Scientist: The surface this minibinder covers on chorismate mutase from Ignavibacterium consists of a loop bearing serine, threonine and phenylalanine, and a helical face rich in charged side chains.

The target sequence is: MKQEKSNINFDSLTEEQLKLKLDELRKLIDEVDNELKKNLSARVNLIEAVAEIKKYLGSSTFDAKREEEIFNRISDKLEGNKLHYIQNVFERIIDESRSLQRKILGRK

The starting binder is: QPTYTPEEKLQAAAALRIAMRARRQGRGEEIAEAVIEKVQSQFTPQQLDEPLDDIRDLPREQLVELARRFFEKNVGGDFDALLQ

Modelled complex:
């Protein structure tokens, strides 16, 4: 079956076809979210180990140079909406990590 | 060595957050660097730990107001260059 449209693939789809495509994309997103959850869980394990080391070193949980290094690495070769999306998400990931480490260190 | 009030630390942390965001996005880079340098020259990482945690959930308007107060007192110039 041929889809009639100019330059946009979705313009000629029916409501039902759009709903099927939406459901398909959501299933693909679910698979990606499973991998994201796995990686975030591993990251939490690592930052908890970092907090233990910081306990012995007496270090602050905030480290501006380290945060800059993280953002530079994750921003490499990204632009536009992806760059903004990922920077915003990592800012929250780092905030949550710092908060968790403060609790582990017994700081309020 | 100067001590800082909790409010001064909160304002500095907010300014640091706003300036680091602006620098990451290539916006107002000269001003952003000036703010970051100013905060880091005046505050130790230990002094910024708690206030950085305190600002993480603030609405944008409140974060911007805190950052503006620090900027106006300590840096001066065109604060709006840092804003989207």
């Amino acid at each position: 079956m041929k889809q009639e449209k100019s330059n946009i693939n979705f313009d000629s789809l029916t409501e039902e076809q759009l709903k099927l495509k939406l459901d398909e994309l959501r299933k693909l997103i679910d698979e990606v979210d499973n991998e994201l959850k796995k990686n975030l869980s591993a990251r939490v394990n690592l930052i908890e180990a970092v907090a233990e080391i910081k306990k012995y070193l007496g270090s602050s949980t905030f480290d501006a140079k380290r945060e800059e290094e993280i953002f530079n690495r994750i921003s490499d070769k990204l632009e536009g909406n992806k760059l903004h999306y990922i920077q915003n998400v990592f800012e929250r990931i780092i905030d949550e990590s710092r908060s968790l480490q403060r609790k582990i260190l017994g700081r309020k | 060595q100067p001590t800082y009030t909790p409010e001064e630390k909160l304002q500095a942390a907010a300014a640091l957050r706003i300036a680091m965001r602006a620098r990451r996005q290539g916006r107002g880079e000269e001003i952003a660097e000036a703010v970051i340098e100013k905060v880091q020259s005046q505050f130790t990482p230990q002094q910024l730990d708690e206030p950085l945690d305190d600002i993480r959930d603030l609405p944008r308007e409140q974060l911007v107001e805190l950052a503006r107060r620090f900027f106006e007192k300590n840096v001066g110039g065109d604060f709006d260059a840092l804003l989207q």

How do they meet?

Colleague: All structures and binding effects here are computed with a model, not measured. The binder's first helix sets arginines against the target's Glu91 and Asp95. Its third helix contacts the loop and offers aspartates to the target's Arg92 and Arg102. Binder Leu16, Leu48 and Leu52 gather around target Phe62.

Scientist: With that design as the current lead, what does D49K do?

Colleague: Asp49, in the binder's third helix, rests against target Thr61 and Phe62, hydrogen bonding to both backbones and the threonine side chain. Predicted affinity decreases with lysine. The mutant has no reliable pose, but a likely reason is that lysine cannot accept hydrogen bonds as a carboxylate does.

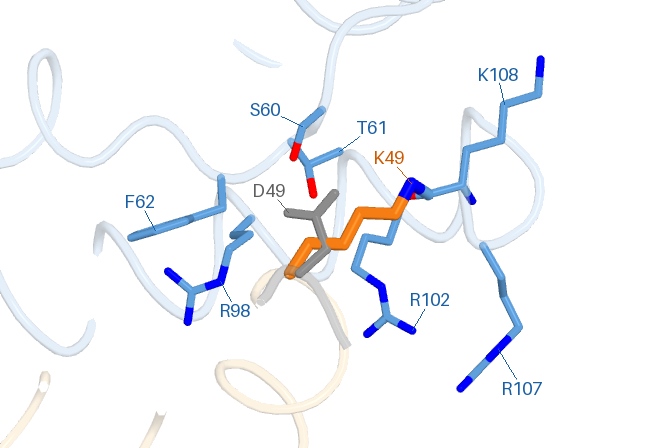
D49K near target Ser60, Thr61 and Phe62, with the old side chain gray, the new one orange and target residues blue. Each close-up shows one of several predicted models, with close polar atoms joined by dashes; the discussion ignores those that don't recur across predictions.

Scientist: What about R24Q, in the first helix?

Colleague: Binder Arg24 lies against target Phe71 and Gln87 and forms a salt bridge with Glu91. Predicted binding is weaker, so the current lead stands. The new contacts are uncertain, though neutral glutamine would necessarily give up the salt bridge.

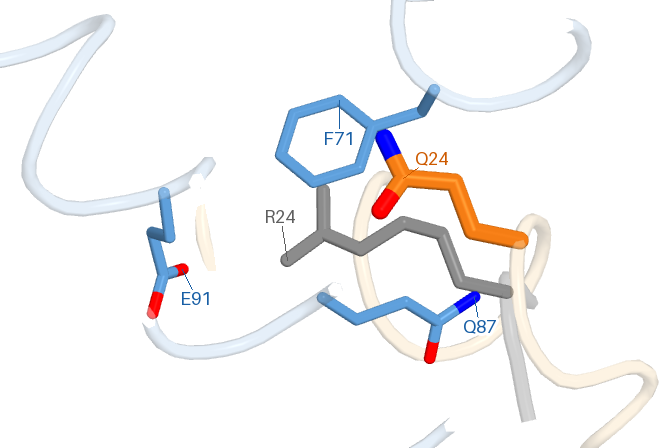
R24Q with target Phe71, Gln87 and Glu91.

Scientist: And R24K, replacing that same partner of target Glu91?

Colleague: This substitution is predicted to be damaging, and the binder cannot be placed with confidence. Positive charge alone seems insufficient. Arginine's reach and flat guanidinium group may let it pair and pack at once.

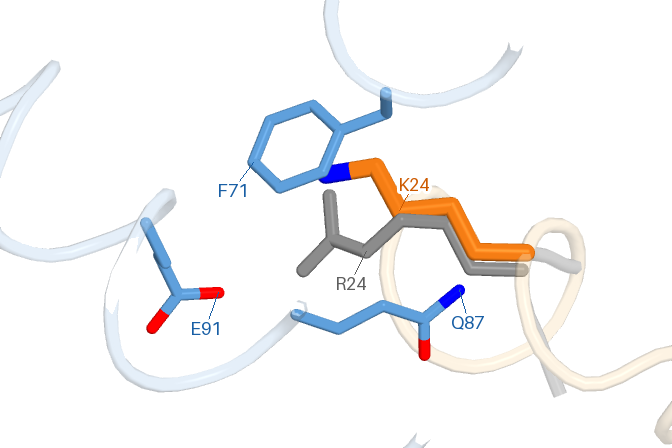
R24K beside target Phe71, Gln87 and Glu91.

Scientist: How does R23K/D49Y fare?

Colleague: Arg23, in the binder's first helix, only grazes target Glu68, while Asp49 holds the target loop. The pair lowers predicted affinity. No dependable pose emerges. Bulky, neutral tyrosine may disrupt the loop's hydrogen bonds, but the two effects cannot be separated.

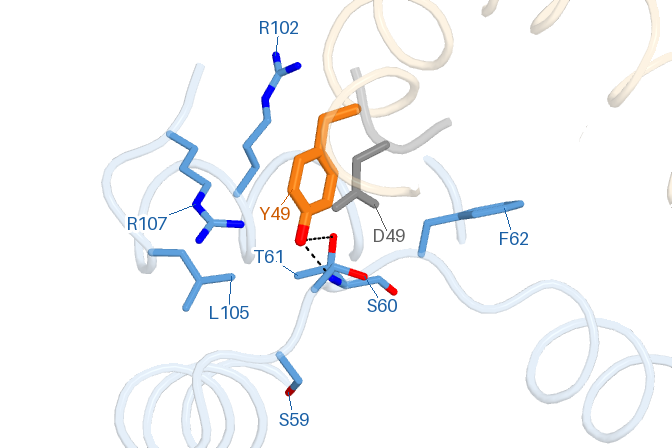
D49Y with target Ser60, Thr61, Phe62 and Arg102.

Scientist: What happens with R23E/Q46L/D49K?

Colleague: Along with those same two residues, this replaces the binder's third-helix Gln46, which leans on target Ser60. Predicted binding is weaker, with the geometry unresolved. D49K is unfavorable alone and could account for that, so we learn little about its companions.

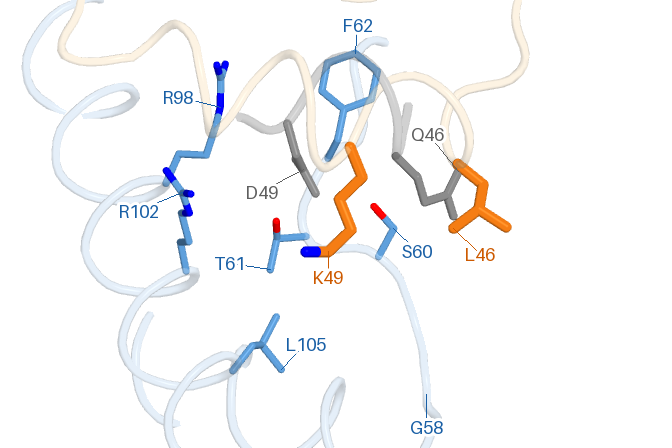
D49K and Q46L near target Gly58, Ser60, Thr61 and Phe62.

Scientist: Suppose binder Arg24, with its contacts to target Phe71, Gln87 and Glu91, takes the substitution R24T?

Colleague: Predicted affinity decreases, and the starting design remains the current lead. There is no trustworthy pose to inspect, but short, branched threonine probably cannot span those partners. Like glutamine and lysine, it lacks arginine's combination of shape and charge.

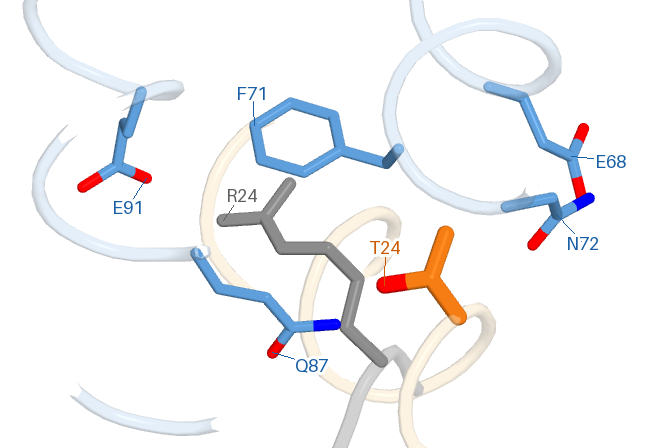
R24T with target Glu68, Phe71, Gln87 and Glu91.

Scientist: What does R56K do in the third helix?

Colleague: Binder Arg56 packs against target Asp95 and pairs with Glu96, while lying near the positive Arg92. Predicted affinity increases, making this mutant the current lead. Lys56 keeps the Asp95 contact but loses both the salt bridge and the close approach to Arg92. Relief from repulsion may outweigh the lost pairing.

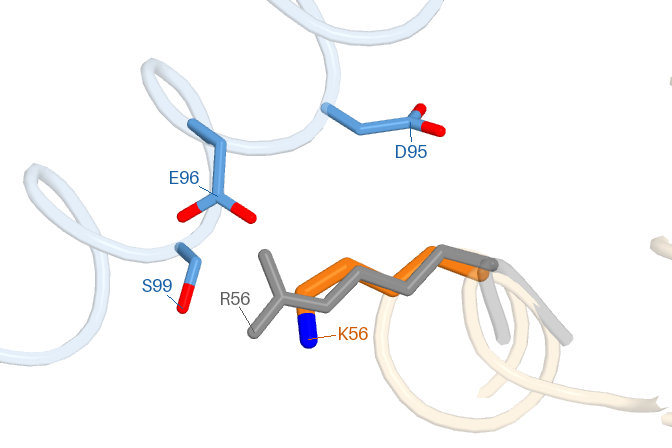
R56K with target Asp95, Glu96 and Ser99.

Scientist: With Lys56 carried forward, what about R17M/R23F?

Colleague: The binder's first-helix Arg17 bridges target Glu91 and Asp95, close to the like-charged Arg98, and Arg23 brushes target Glu68. The combination is predicted to be damaging. Met17 scarcely reaches Arg98, and Phe23 finds no lasting partner. Binder Asp53 gains packing with target Ser99, while binder Arg24 loses it with Gln87. Losing the salt bridges at position 17 is a plausible cause, though it is not isolated.

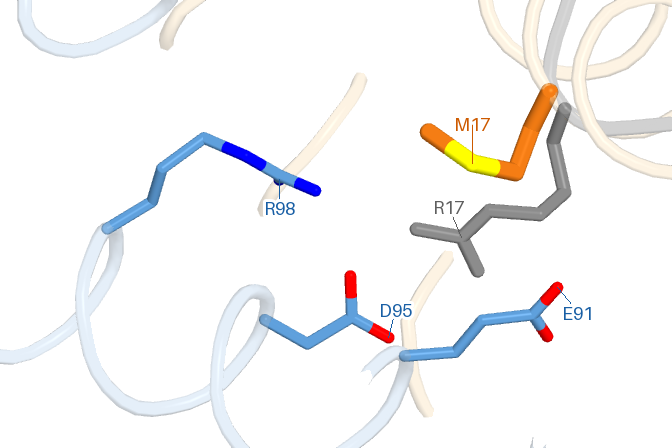
R17M with target Glu91, Asp95 and Arg98.

Scientist: And K73A?

Colleague: Lys73, in the binder's fourth helix, has no persistent contact with the target. Alanine is predicted to be tolerated, with binding about the same. It makes no steady contact either, which probably explains the indifference. The current lead keeps Lys73.

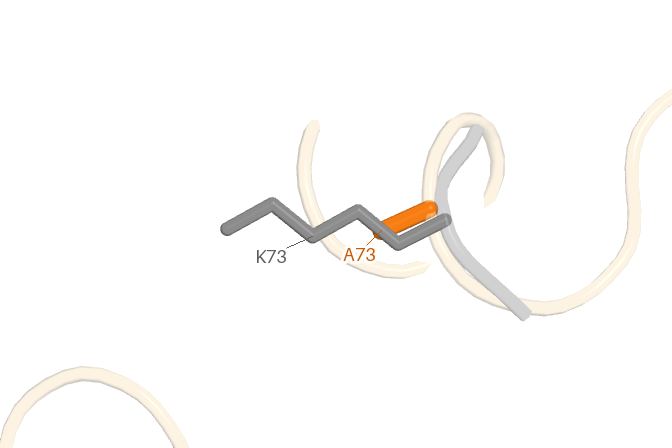
K73A, with no target residue close enough to be drawn.

Scientist: What comes of K56E, where the binder's lysine rests on target Asp95?

Colleague: Predicted binding is far weaker. The mutant settles into no convincing pose, so I can only infer that a carboxylate is repelled by the target's Asp95 and Glu96.

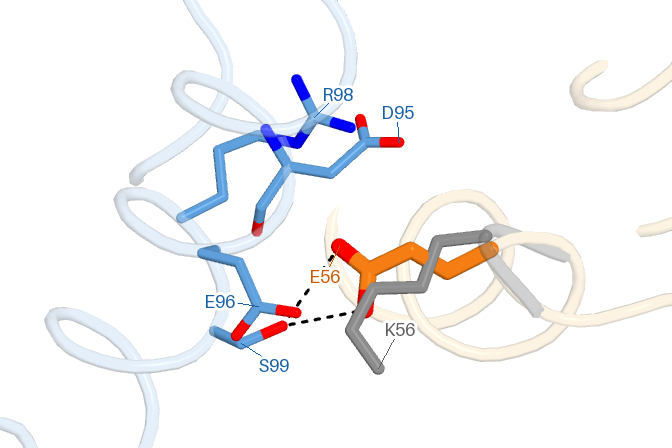
K56E near target Asp95, Glu96, Arg98 and Ser99.

Scientist: How about R23H/K56T?

Colleague: That alters the binder's faint contact with target Glu68 and its packing against Asp95. Predicted affinity falls, and the new contacts cannot be assigned. Threonine lacks the length and charge that seem to suit the acidic patch, although the histidine may contribute too.

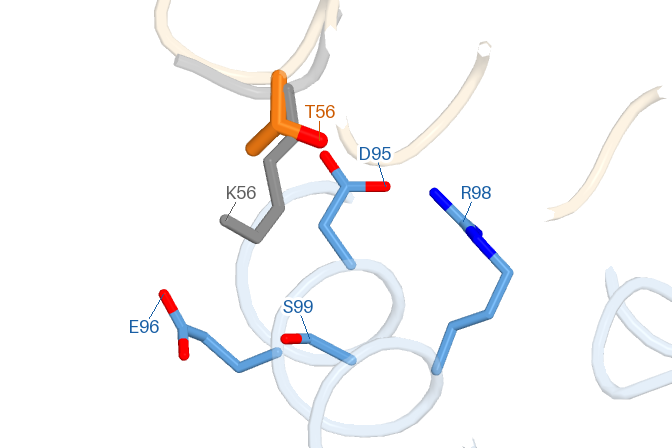
K56T with target Asp95, Glu96, Arg98 and Ser99.

Scientist: What is predicted for L16I/D49N/D57E?

Colleague: The binder's first-helix Leu16 touches target Phe62, and its third-helix Asp57 pairs with target Arg92. In the current lead, binder Asp49 hydrogen bonds to the loop and also pairs with target Arg107. Predicted affinity decreases sharply, leaving no credible pose. Asparagine removes a charge, isoleucine moves a branch and glutamate lengthens a side chain. Any of these could matter.

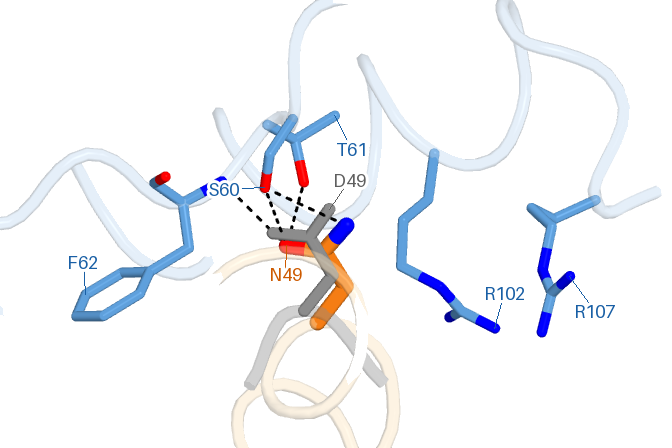
D49N with target Ser60, Thr61, Phe62 and Arg107.

Scientist: And R17K/D49E?

Colleague: Binder Arg17 pairs with target Glu91 and Asp95, and binder Asp49 with Arg107 while holding the loop. Together the substitutions are predicted to be advantageous, and both enter the current lead. Lys17 keeps its salt bridges, still near target Arg98. Glu49 keeps Thr61 and Arg107, and trades the hydrogen bond to the Phe62 backbone for one to target Ser60.

Elsewhere, binder Pro45 and Lys56 gain backbone hydrogen bonds to target Ser60 and Arg92, respectively. Binder Asp53 now meets target Ser99, while binder Arg21 stops packing against Glu91. Keeping the charges while changing the reach may let the interface settle better, but neither substitution can be credited alone.

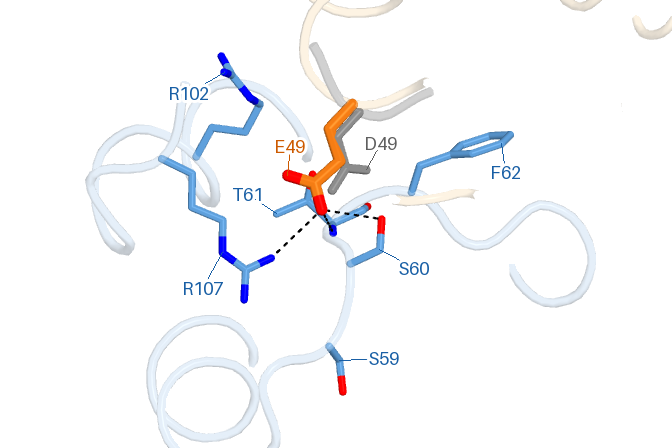
D49E with target Ser60, Thr61, Phe62 and Arg107.

Scientist: From there, what does Q40L/D54I/R60H do?

Colleague: The binder's second-helix Gln40 just skims target Ala64. Its Asp54 and Arg60, in the third and fourth helices, have no regular target partners. Predicted binding is stronger, and this becomes the current lead. Leu40 packs against Ala64, while Ile54 and His60 still make no steady contact. Leucine covering a small nonpolar side chain is the visible explanation, though the other two could act through the binder's fold or overall charge.

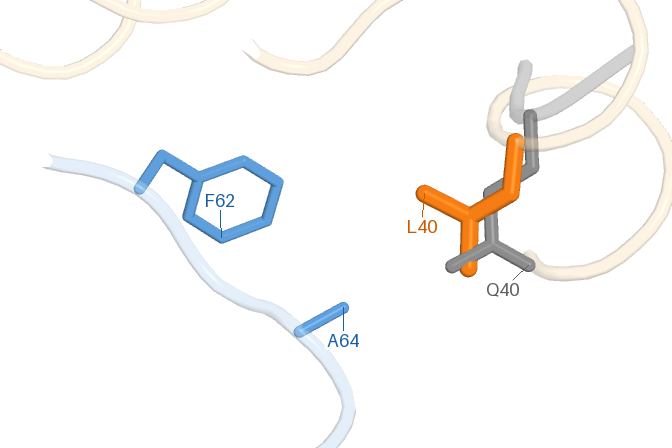
Q40L with target Phe62 and Ala64.

Scientist: What about K17L/E49I/K56R?

Colleague: Binder Lys17 bridges target Glu91 and Asp95. Binder Glu49 holds target Ser60 and Thr61 and now pairs with Arg102, while binder Lys56 contacts target Arg92 and Asp95. This mutant is predicted to be severely damaging, and its placement is uncertain. It removes charged partners at two sites and reverses a favorable substitution, so several losses probably add up.

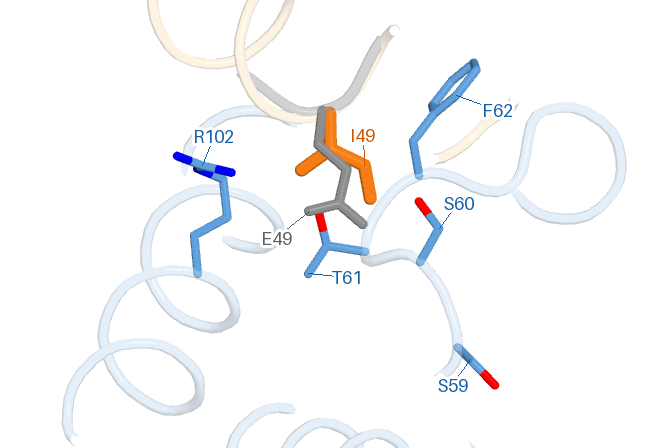
E49I, with the mutant laid onto the earlier design's pose, near target Ser60, Thr61, Phe62 and Arg102.

Scientist: How does K56D compare with the current lead?

Colleague: Binder Lys56 lies against target Asp95 and makes a backbone hydrogen bond to Arg92. Predicted affinity drops steeply. Asp56 still touches Asp95, putting like charges together, and the hydrogen bond is gone. It gains a salt bridge with target Arg98, and binder Gln25 picks up target His84, but these apparently cannot compensate. Repulsion would explain the glutamate result as well.

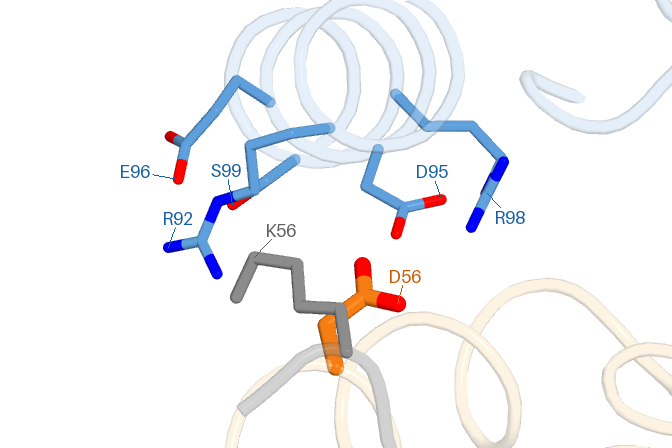
K56D with target Arg92, Asp95, Glu96 and Arg98.

Scientist: And P45V/E49K?

Colleague: Both sit in the binder's third helix. Pro45 makes a backbone hydrogen bond to target Ser60, and Glu49 engages target Ser60, Thr61 and Arg102. Predicted binding is much weaker, with no well-defined pose. Lysine probably forfeits the carboxylate's hydrogen bonds and repels Arg102, consistent with D49K, though replacing proline could also alter the backbone.

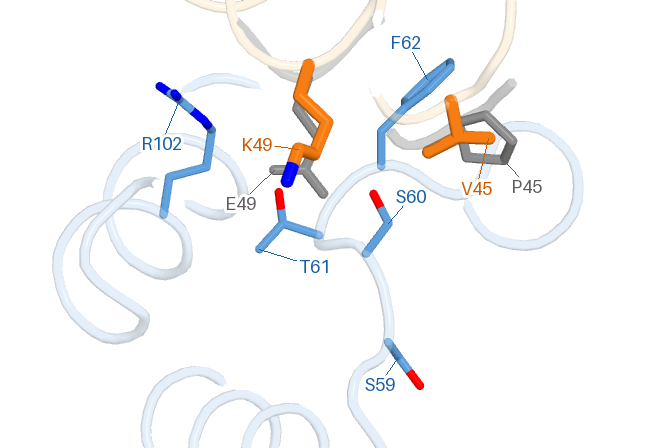
E49K and P45V near target Ser60, Thr61, Phe62 and Arg102.

Scientist: Which design comes out best overall?

Colleague: The one carrying R17K/Q40L/D49E/D54I/R56K/R60H. Its predicted binding is far stronger than the starting design's, and its interface is modelled with confidence.

Its sequence is: QPTYTPEEKLQAAAALKIAMRARRQGRGEEIAEAVIEKVLSQFTPQQLEEPLDIIKDLPHEQLVELARRFFEKNVGGDFDALLQ

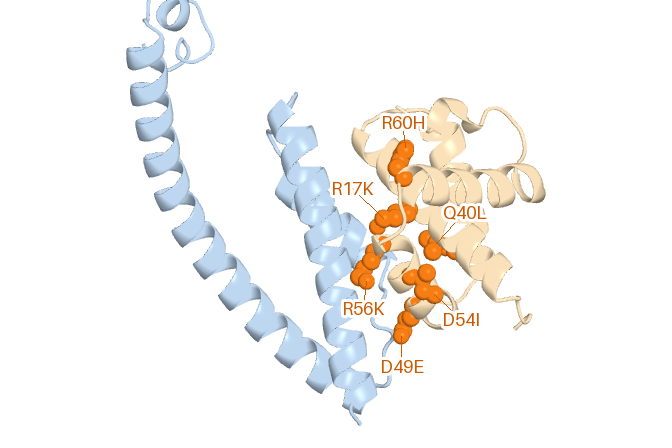
The whole final complex, with the target pale blue, the binder pale orange and side chains that differ from the start as orange spheres.

Scientist: So what does this target want from a binder?

Colleague: The predictions favor charges matched patch by patch. Target Glu91 is met by binder Lys17, Arg21 and Arg24, with arginine preferred at 24 even over lysine. Binder position 56, beside target Asp95, favors lysine over arginine. At the target loop, binder position 49 favors a carboxylate, glutamate in the best design, while binder Asp53 and Asp57 answer target Arg102 and Arg92.

Nonpolar contacts complete the interface, with binder Leu16, Leu48 and Leu52 around target Phe62 and binder Leu40 on Ala64, although their individual contributions are not isolated. On the binder, the predictions argue most clearly against an acid at 56, a lysine at 49, or replacing Arg24. Less directly, the combined mutants also disfavor uncharged side chains at 17, 49 and 56.